# Tuning a minibinder against a TIGR04076 family protein

The target is a TIGR04076 family protein from the TACK group, possibly just one domain of it: MATGYRVIVTAKEVIGRCPVYKPGSKMVIDRPVDGLVYINTKESDNICIHALSALMNLIVPFIHGVAAKDLGMSDKEDVGYARCPAPPPPYIPEESVIFELKREKREFPEY

The starting design is a 75-residue minibinder: SREINIYAGPGNLEVRVQILIMILMQHTKDPKLIRRIGDEFIKLMLEPDDNPTKVTLIVDKDDIIIDEKVEKVPQ

Predicted structure:
């Protein structure tokens, strides 16, 4: 067993129209060893490509140990929040998805 | 076997294809399969239909794709 990390991306809030993403849905990203980051499709609910594309540049440094506070996601080490950027009203109607990103230390089978 | 359900709404096609391919590469090493699924996905994403495109993958006990479906789904 070796120590690695998991990031759990959860939709906490859906504001306005978002037909593909439901509150409480989660995607799980694992880093079992240095050099390996993957989407754990077994532990994830439905996978939303929009959420992945919007958040990947936060998820990667976060799962590699950068604190949530140093990424501007919260005042904490292991829990942060982000939203997908969208034009504000009046350019489009208000819509947003608020995500929680939670990092967990885990034991993984050695590679 | 288990199901992997991947949803893509309207948006930047290039980014959507890149992320789909990243997920596919976790579940197959067959480049012909990746290309076939990608081509079906692009075809549906280019239709003048704002419904999401769904990719369903069936994977075996080794997490390798054994079946797939690409379809438009109602919102």
């Amino acid at each position: 067993m070796a120590t690695g990390y998991r990031v759990i991306v959860t939709a906490k809030e859906v504001i306005g129209r978002c037909p593909v993403y439901k509150p409480g849905s989660k995607m799980v990203i694992d880093r079992p060893v240095d050099g390996l980051v993957y989407i754990n499709t077994k532990e994830s609910d439905n996978i939303c490509i929009h959420a992945l594309s919007a958040l990947m540049n936060l998820i990667v440094p976060f799962i590699h140990g950068v604190a949530a506070k140093d990424l501007g996601m919260s005042d904490k080490e292991d829990v942060g929040y982000a939203r997908c950027p969208a034009p504000p009203p009046p350019y489009i109607p208000e819509e947003s998805v608020i995500f929680e990103l939670k990092r967990e230390k885990r034991e993984f089978p050695e590679y | 076997s288990r199901e992997i359900n991947i949803y893509a709404g309207p948006g930047n096609l290039e980014v959507r294809v890149q992320i789909l391919i990243m997920i596919l590469m976790q579940h197959t090493k067959d480049p012909k399969l990746i290309r076939r699924i990608g081509d079906e996905f692009i075809k549906l994403m280019l239709e003048p239909d704002d419904n999401p495109t769904k990719v369903t993958l069936i994977v075996d006990k080794d997490d390798i794709i054994i079946d797939e479906k690409v379809e438009k789904v109602p919102q």

The site centers on the target's Ile49, in a short helix, and the loop leading into it. The binder's first strand pairs with the target backbone at Ile47 and Ile49, while its first helix lies across the target's Tyr38, Ile39, Thr41, Ile49, Leu52 and Ser53.

Every structure and effect on binding here is computed from a predicted interface, not measured. Each mutant is built from, and compared with, the best design so far: the incumbent.

## 1. R2Q, I19T and P52A

The binder's Arg2 hydrogen-bonds to target Thr41 and rests on Lys42. Its Ile19 sits against target Ile49, Leu52 and Ser53, while its Pro52 has no stable partner.

Together, these substitutions are predicted to weaken binding sharply, and no reliable complex emerges. A small, polar threonine may cover the hydrophobic patch poorly, though Arg2's loss could also matter.

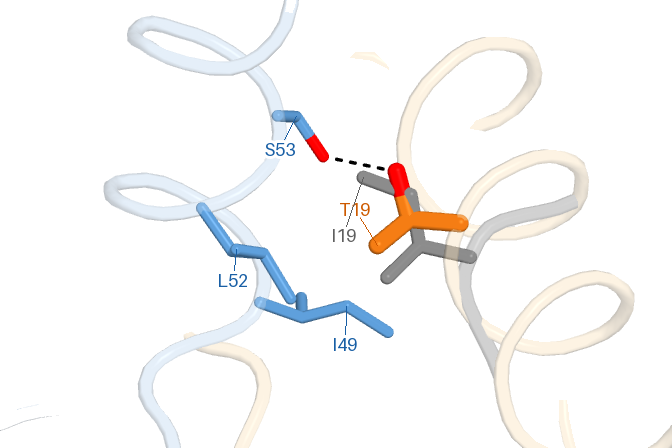
I19T beside target Ile49, Leu52 and Ser53, with the old side chain gray, the new one orange and target residues blue. Throughout, dashed lines are the polar contacts of just the one model drawn; the text follows the consensus of the predictions, so the two can differ.

## 2. G9R and P52M

Neither Gly9, in a binder loop, nor Pro52, on its second strand, touches the target consistently.

With this pair, predicted affinity rises, and the mutant becomes the incumbent. Arg9 forms a salt bridge with target Glu95, Met52 lies against target Pro19 and Val20, and the binder's Gln75 gains a backbone hydrogen bond to target Arg17. The longer side chains probably help by reaching unused surface.

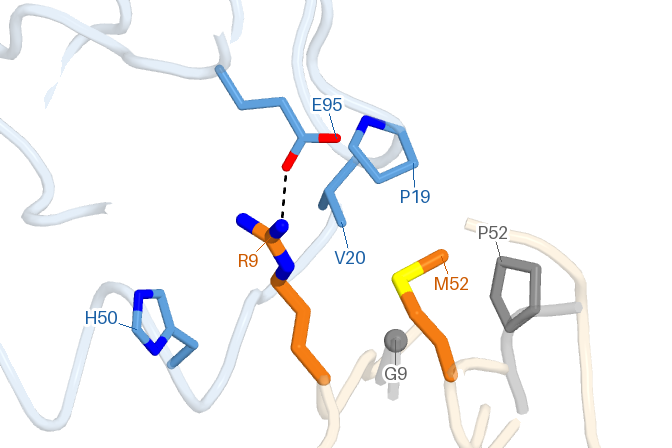
P52M and G9R with target Pro19, Val20, His50 and Glu95.

## 3. R2Y and R9N

These substitutions replace the binder arginines that engage target Thr41 and Glu95.

The mutant is expected to bind less strongly than the incumbent. Tyr2 still touches target Lys42 but loses the Thr41 hydrogen bonds, and short, neutral Asn9 has no steady partner. The binder's Arg16 also loses a hydrogen bond to target His50, and its Ile19 leaves Leu52. The missing polar links are a plausible cause.

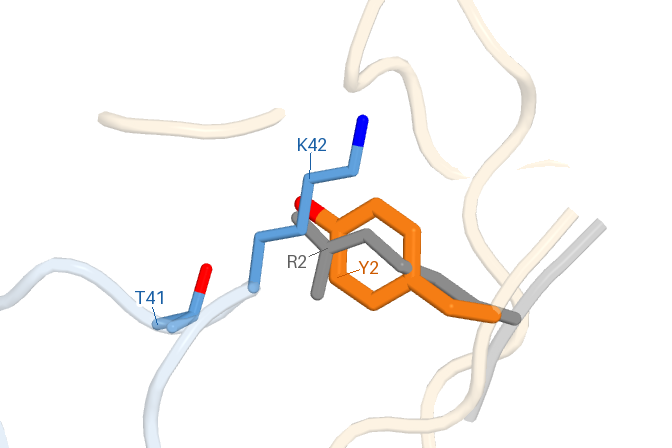
R2Y near target Thr41 and Lys42.

## 4. I6N and Q75E

The binder's Ile6 leans on target Ile49. Its terminal Gln75 touches target Pro19 and makes the backbone bond to Arg17.

Introducing both substitutions greatly lowers predicted affinity, leaving the binder's placement uncertain. Asparagine may be too polar beside target Ile49, though the added negative charge could contribute.

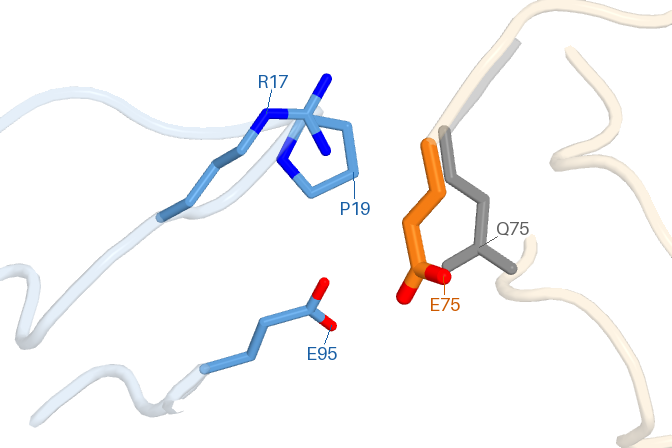
Q75E, laid onto the incumbent's pose, near target Arg17, Pro19 and Glu95.

## 5. R16K and M22F

On the binder's first helix, Arg16 touches target Ile49 and hydrogen-bonds to His50, while Met22 rests on target Ile39.

This pair is predicted to improve binding and is carried forward. Lys16 keeps both contacts and also nestles against target His50. Phe22 spans target Tyr38 and Ile39, and the binder's Phe41 now reaches target Ile49. Broader packing is the likely benefit, though neither substitution is tested alone.

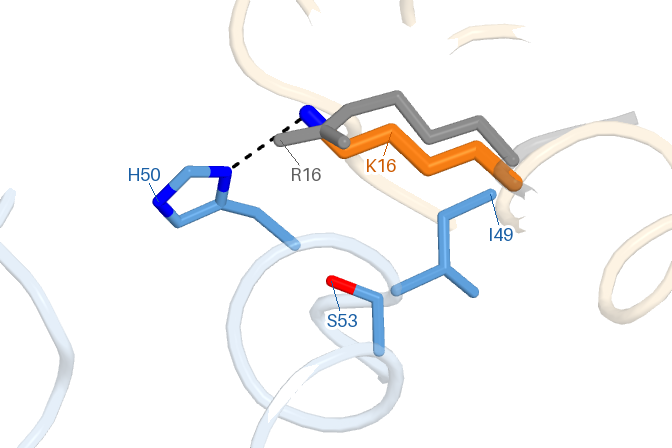
R16K with target Ile49, His50 and Ser53.

## 6. N12A and K16W

The binder's Asn12 only grazes target Ser53, while its Lys16 engages target Ile49 and His50.

With these substitutions, computed affinity falls steeply. Ala12 makes no lasting contact. Trp16 touches target Ile49, His50 and Ser53, but the His50 hydrogen bond disappears. The binder's Ile23 gains target Ile47, while its Ile6, Val15 and Ile19 lose contacts, suggesting that the bulky indole disturbs the surrounding fit.

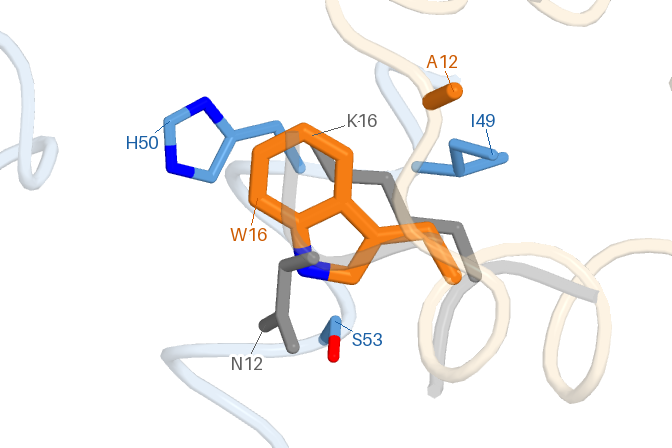
K16W and N12A near target Ile49, His50 and Ser53.

## 7. P10F and Q26M

The binder's Pro10 brushes target His50. Its Gln26 lies against target Tyr38 and Ile39 and hydrogen-bonds to the Ile39 backbone.

The mutant is expected to bind far less strongly and has no dependable pose. Methionine cannot reproduce glutamine's amide hydrogen bond, and removing proline may also loosen the binder's loop.

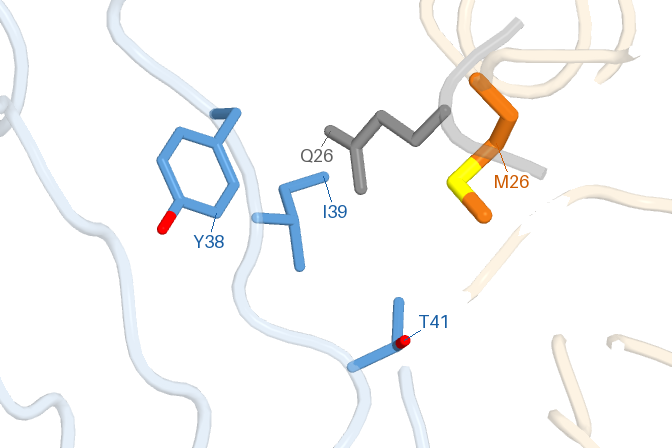
Q26M with target Tyr38, Ile39 and Thr41.

## 8. F22I and Q26M

The binder's Phe22 and Gln26, a helical turn apart, both cover target Tyr38 and Ile39.

Introducing this pair cuts predicted affinity drastically, again without a convincing complex. Two setbacks sharing Q26M point toward the glutamine's hydrogen bond, although each includes another substitution.

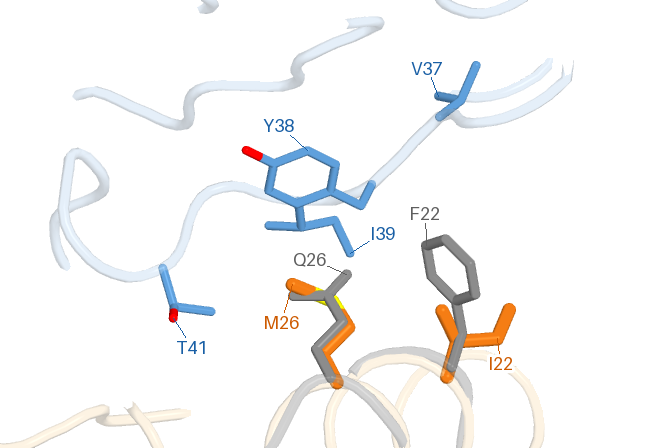
Q26M and F22I beside target Val37, Tyr38, Ile39 and Thr41.

## 9. R2K, N5L and L20F

The binder's Arg2 bonds to target Thr41, its Asn5 pairs backbone to backbone with target Ile47, and its Leu20 skims target Ile49.

This trio is predicted to make binding much worse, and the docking is unresolved. Lysine keeps arginine's charge but not its hydrogen-bonding geometry, which is one possible explanation among three substitutions.

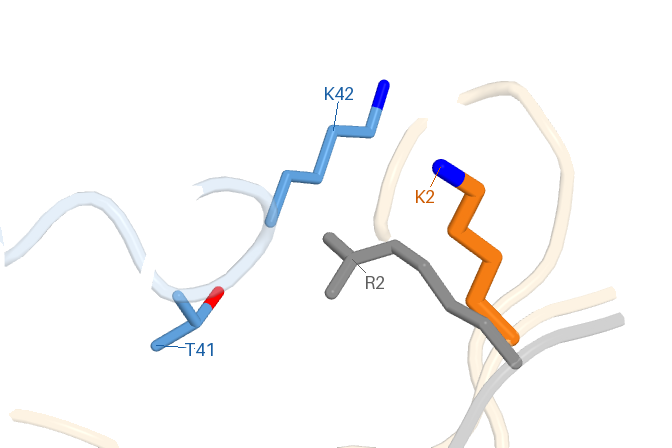
R2K near target Thr41 and Lys42.

## 10. I6V and L20E

Both binder positions border target Ile49, with Ile6 packed against it and Leu20 at the edge of contact.

Here predicted affinity drops a long way, with no trustworthy pose. Valine trims the hydrophobic side chain and glutamate puts a charge nearby, and either might compromise the cover over target Ile49.

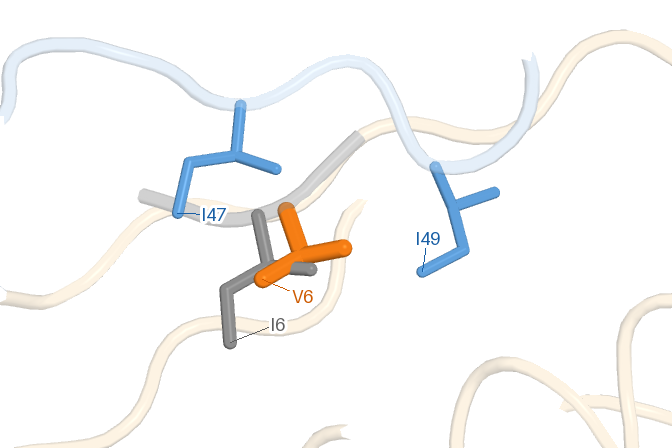
I6V beside target Ile47 and Ile49.

## 11. K16Y and M52P

The binder's Lys16 contacts target Ile49 and His50, and its Met52 covers target Pro19 and Val20.

The mutant is expected to bind about as strongly as the incumbent, which stays. Tyr16 keeps the His50 hydrogen bond and adds target Ser53, so an aromatic ring can fit here. Pro52 retains only target Pro19, and the binder's Val15, Phe22 and Phe41 each lose a contact. Gains and losses may cancel.

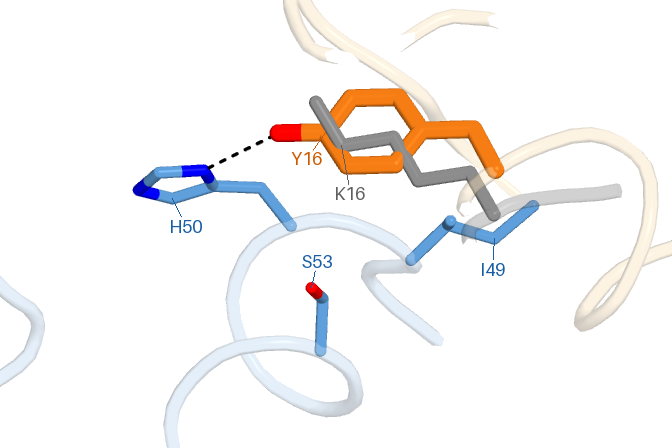
K16Y with target Ile49, His50 and Ser53.

## 12. N5Y, K16R and H27Y

The binder's Asn5 pairs with target Ile47, its Lys16 bonds to target His50, and its His27 touches and hydrogen-bonds to target Thr41.

Introducing all three greatly reduces predicted affinity, and the complex is poorly defined. Earlier designs accommodated Arg16, so the bulky tyrosines are the likelier cause.

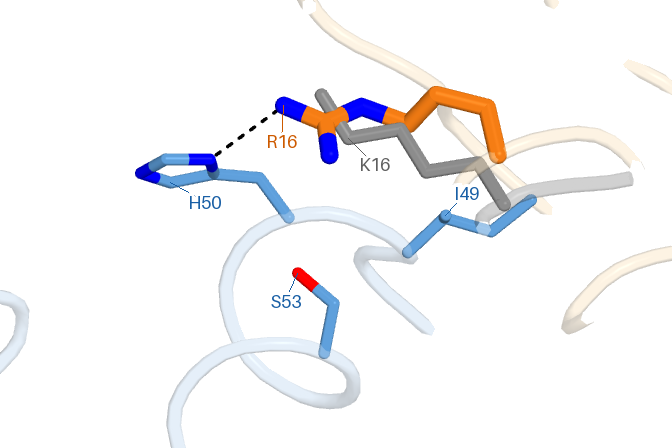
K16R near target Ile49, His50 and Ser53.

## 13. V15I, L20F and R35E

The binder's Val15 rests on target Ser53 and its Leu20 just reaches target Ile49. Its Arg35, on the second helix, has no regular contact.

This combination is predicted to improve binding and becomes the incumbent. Ile15 stays on target Ser53, Glu35 remains unengaged, and Phe20 settles against target Ile49 as the binder's Ala8 and Phe41 lose touch with it. The ring may fill that space better, which would suggest that the other substitutions hurt mutant 9.

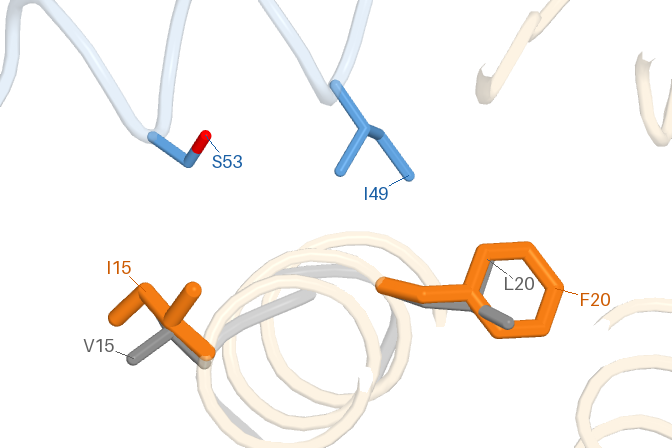
V15I and L20F with target Ile49 and Ser53.

## 14. R9M and F20L

The binder's Arg9 bridges to target Glu95 and lies against Pro19 and His50. Its Phe20 covers target Ile49.

With this pair, computed affinity falls heavily. Met9 only brushes target His50, and Leu20 hardly reaches target Ile49. Methionine is long but uncharged, so the lost salt bridge probably compounds the thinner packing.

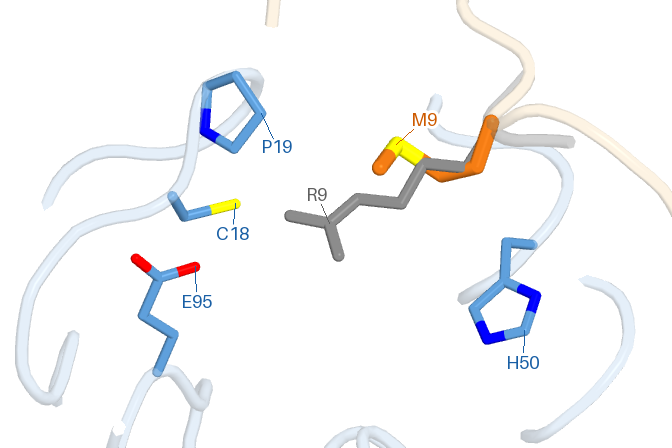
R9M near target Cys18, Pro19, His50 and Glu95.

## 15. R9D, K16Y and F22S

The binder's Arg9 pairs with target Glu95, its Lys16 engages target Ile49 and His50, and its Phe22 covers target Tyr38 and Ile39.

The mutant is expected to bind far more weakly, and no credible pose appears. Aspartate could repel target Glu95, and serine gives up the ring's packing. Tyr16, tolerated before, is less suspect.

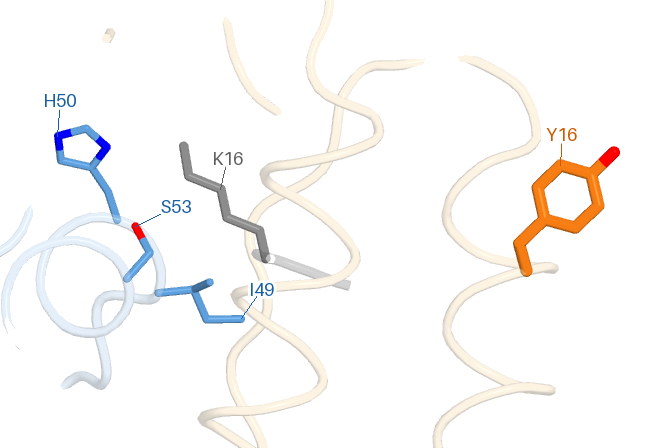
K16Y, laid onto the incumbent's pose, near target Ile49, His50 and Ser53.

## 16. V17T and M25R

Val17 and Met25 sit on the binder's first helix, neither in steady contact with the target.

Introducing these substitutions raises predicted affinity, and both are kept. Neither new side chain engages the target, so the contacts do not explain the gain.

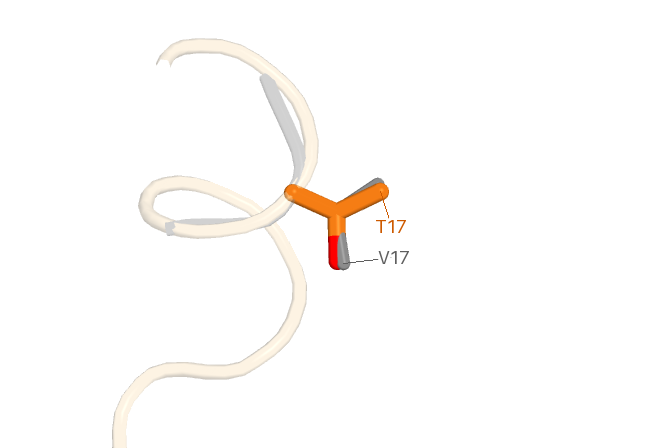
V17T, with no target residue close enough to be drawn.

## 17. Y7L and H27R

The binder's Tyr7 lies against target Val20 and Asn46 while its backbone pairs with Ile47 and Ile49. Its His27 hydrogen-bonds to target Thr41.

This pair is predicted to worsen binding severely, leaving no well-defined complex. Leucine may support the strand pairing less well than the broad ring, or arginine may fit poorly against target Thr41.

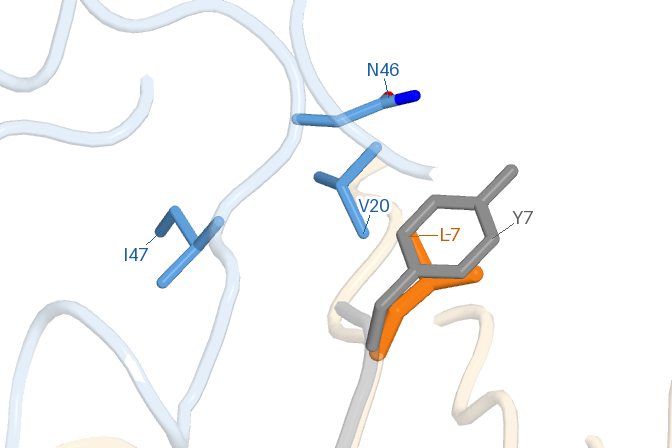
Y7L with target Val20, Asn46 and Ile47.

## The final design

Mutant 16 is the best overall: SREINIYARPGNLEIKTQIFIFILRQHTKDPKLIERIGDEFIKLMLEPDDNMTKVTLIVDKDDIIIDEKVEKVPQ

It carries G9R, V15I, R16K, V17T, L20F, M22F, M25R, R35E and P52M. Its interface is confidently modelled, and it is predicted to bind far better than the starting design.

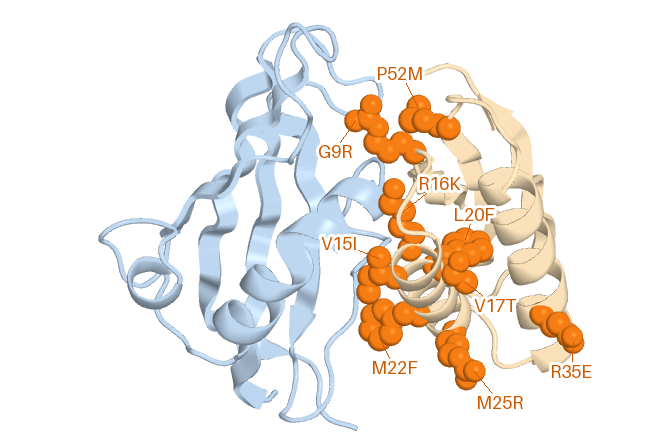
The final complex, with the target pale blue, the binder pale orange and side chains that differ from the start as orange spheres.

## What this target wants

Because substitutions came in groups, preferences at single positions are inferences. The predictions favor a binder strand paired with target Ile47 and Ile49 through positions 5 and 7, with tyrosine retained at 7. They also favor hydrophobic cover over target Ile49 from the binder's Ile6, Ile19 and Phe20, with its Ile15 against target Ser53. The binder's Phe22 and Ile23 suit the patch at target Tyr38 and Ile39, and its Met52 extends the packing to target Pro19 and Val20.

Around this packing, the favored binder residues are polar: Arg2 and His27 for target Thr41, Gln26 for the target Ile39 backbone, and Arg9 for target Glu95. Position 16 accepts lysine, arginine or tyrosine, each able to hydrogen-bond to target His50.

The predictions argue against smaller or more polar replacements at binder positions 6, 19, 20 and 22, tryptophan at 16, losing the positive charge at 9, and giving up the hydrogen bonds at 2, 26 and 27.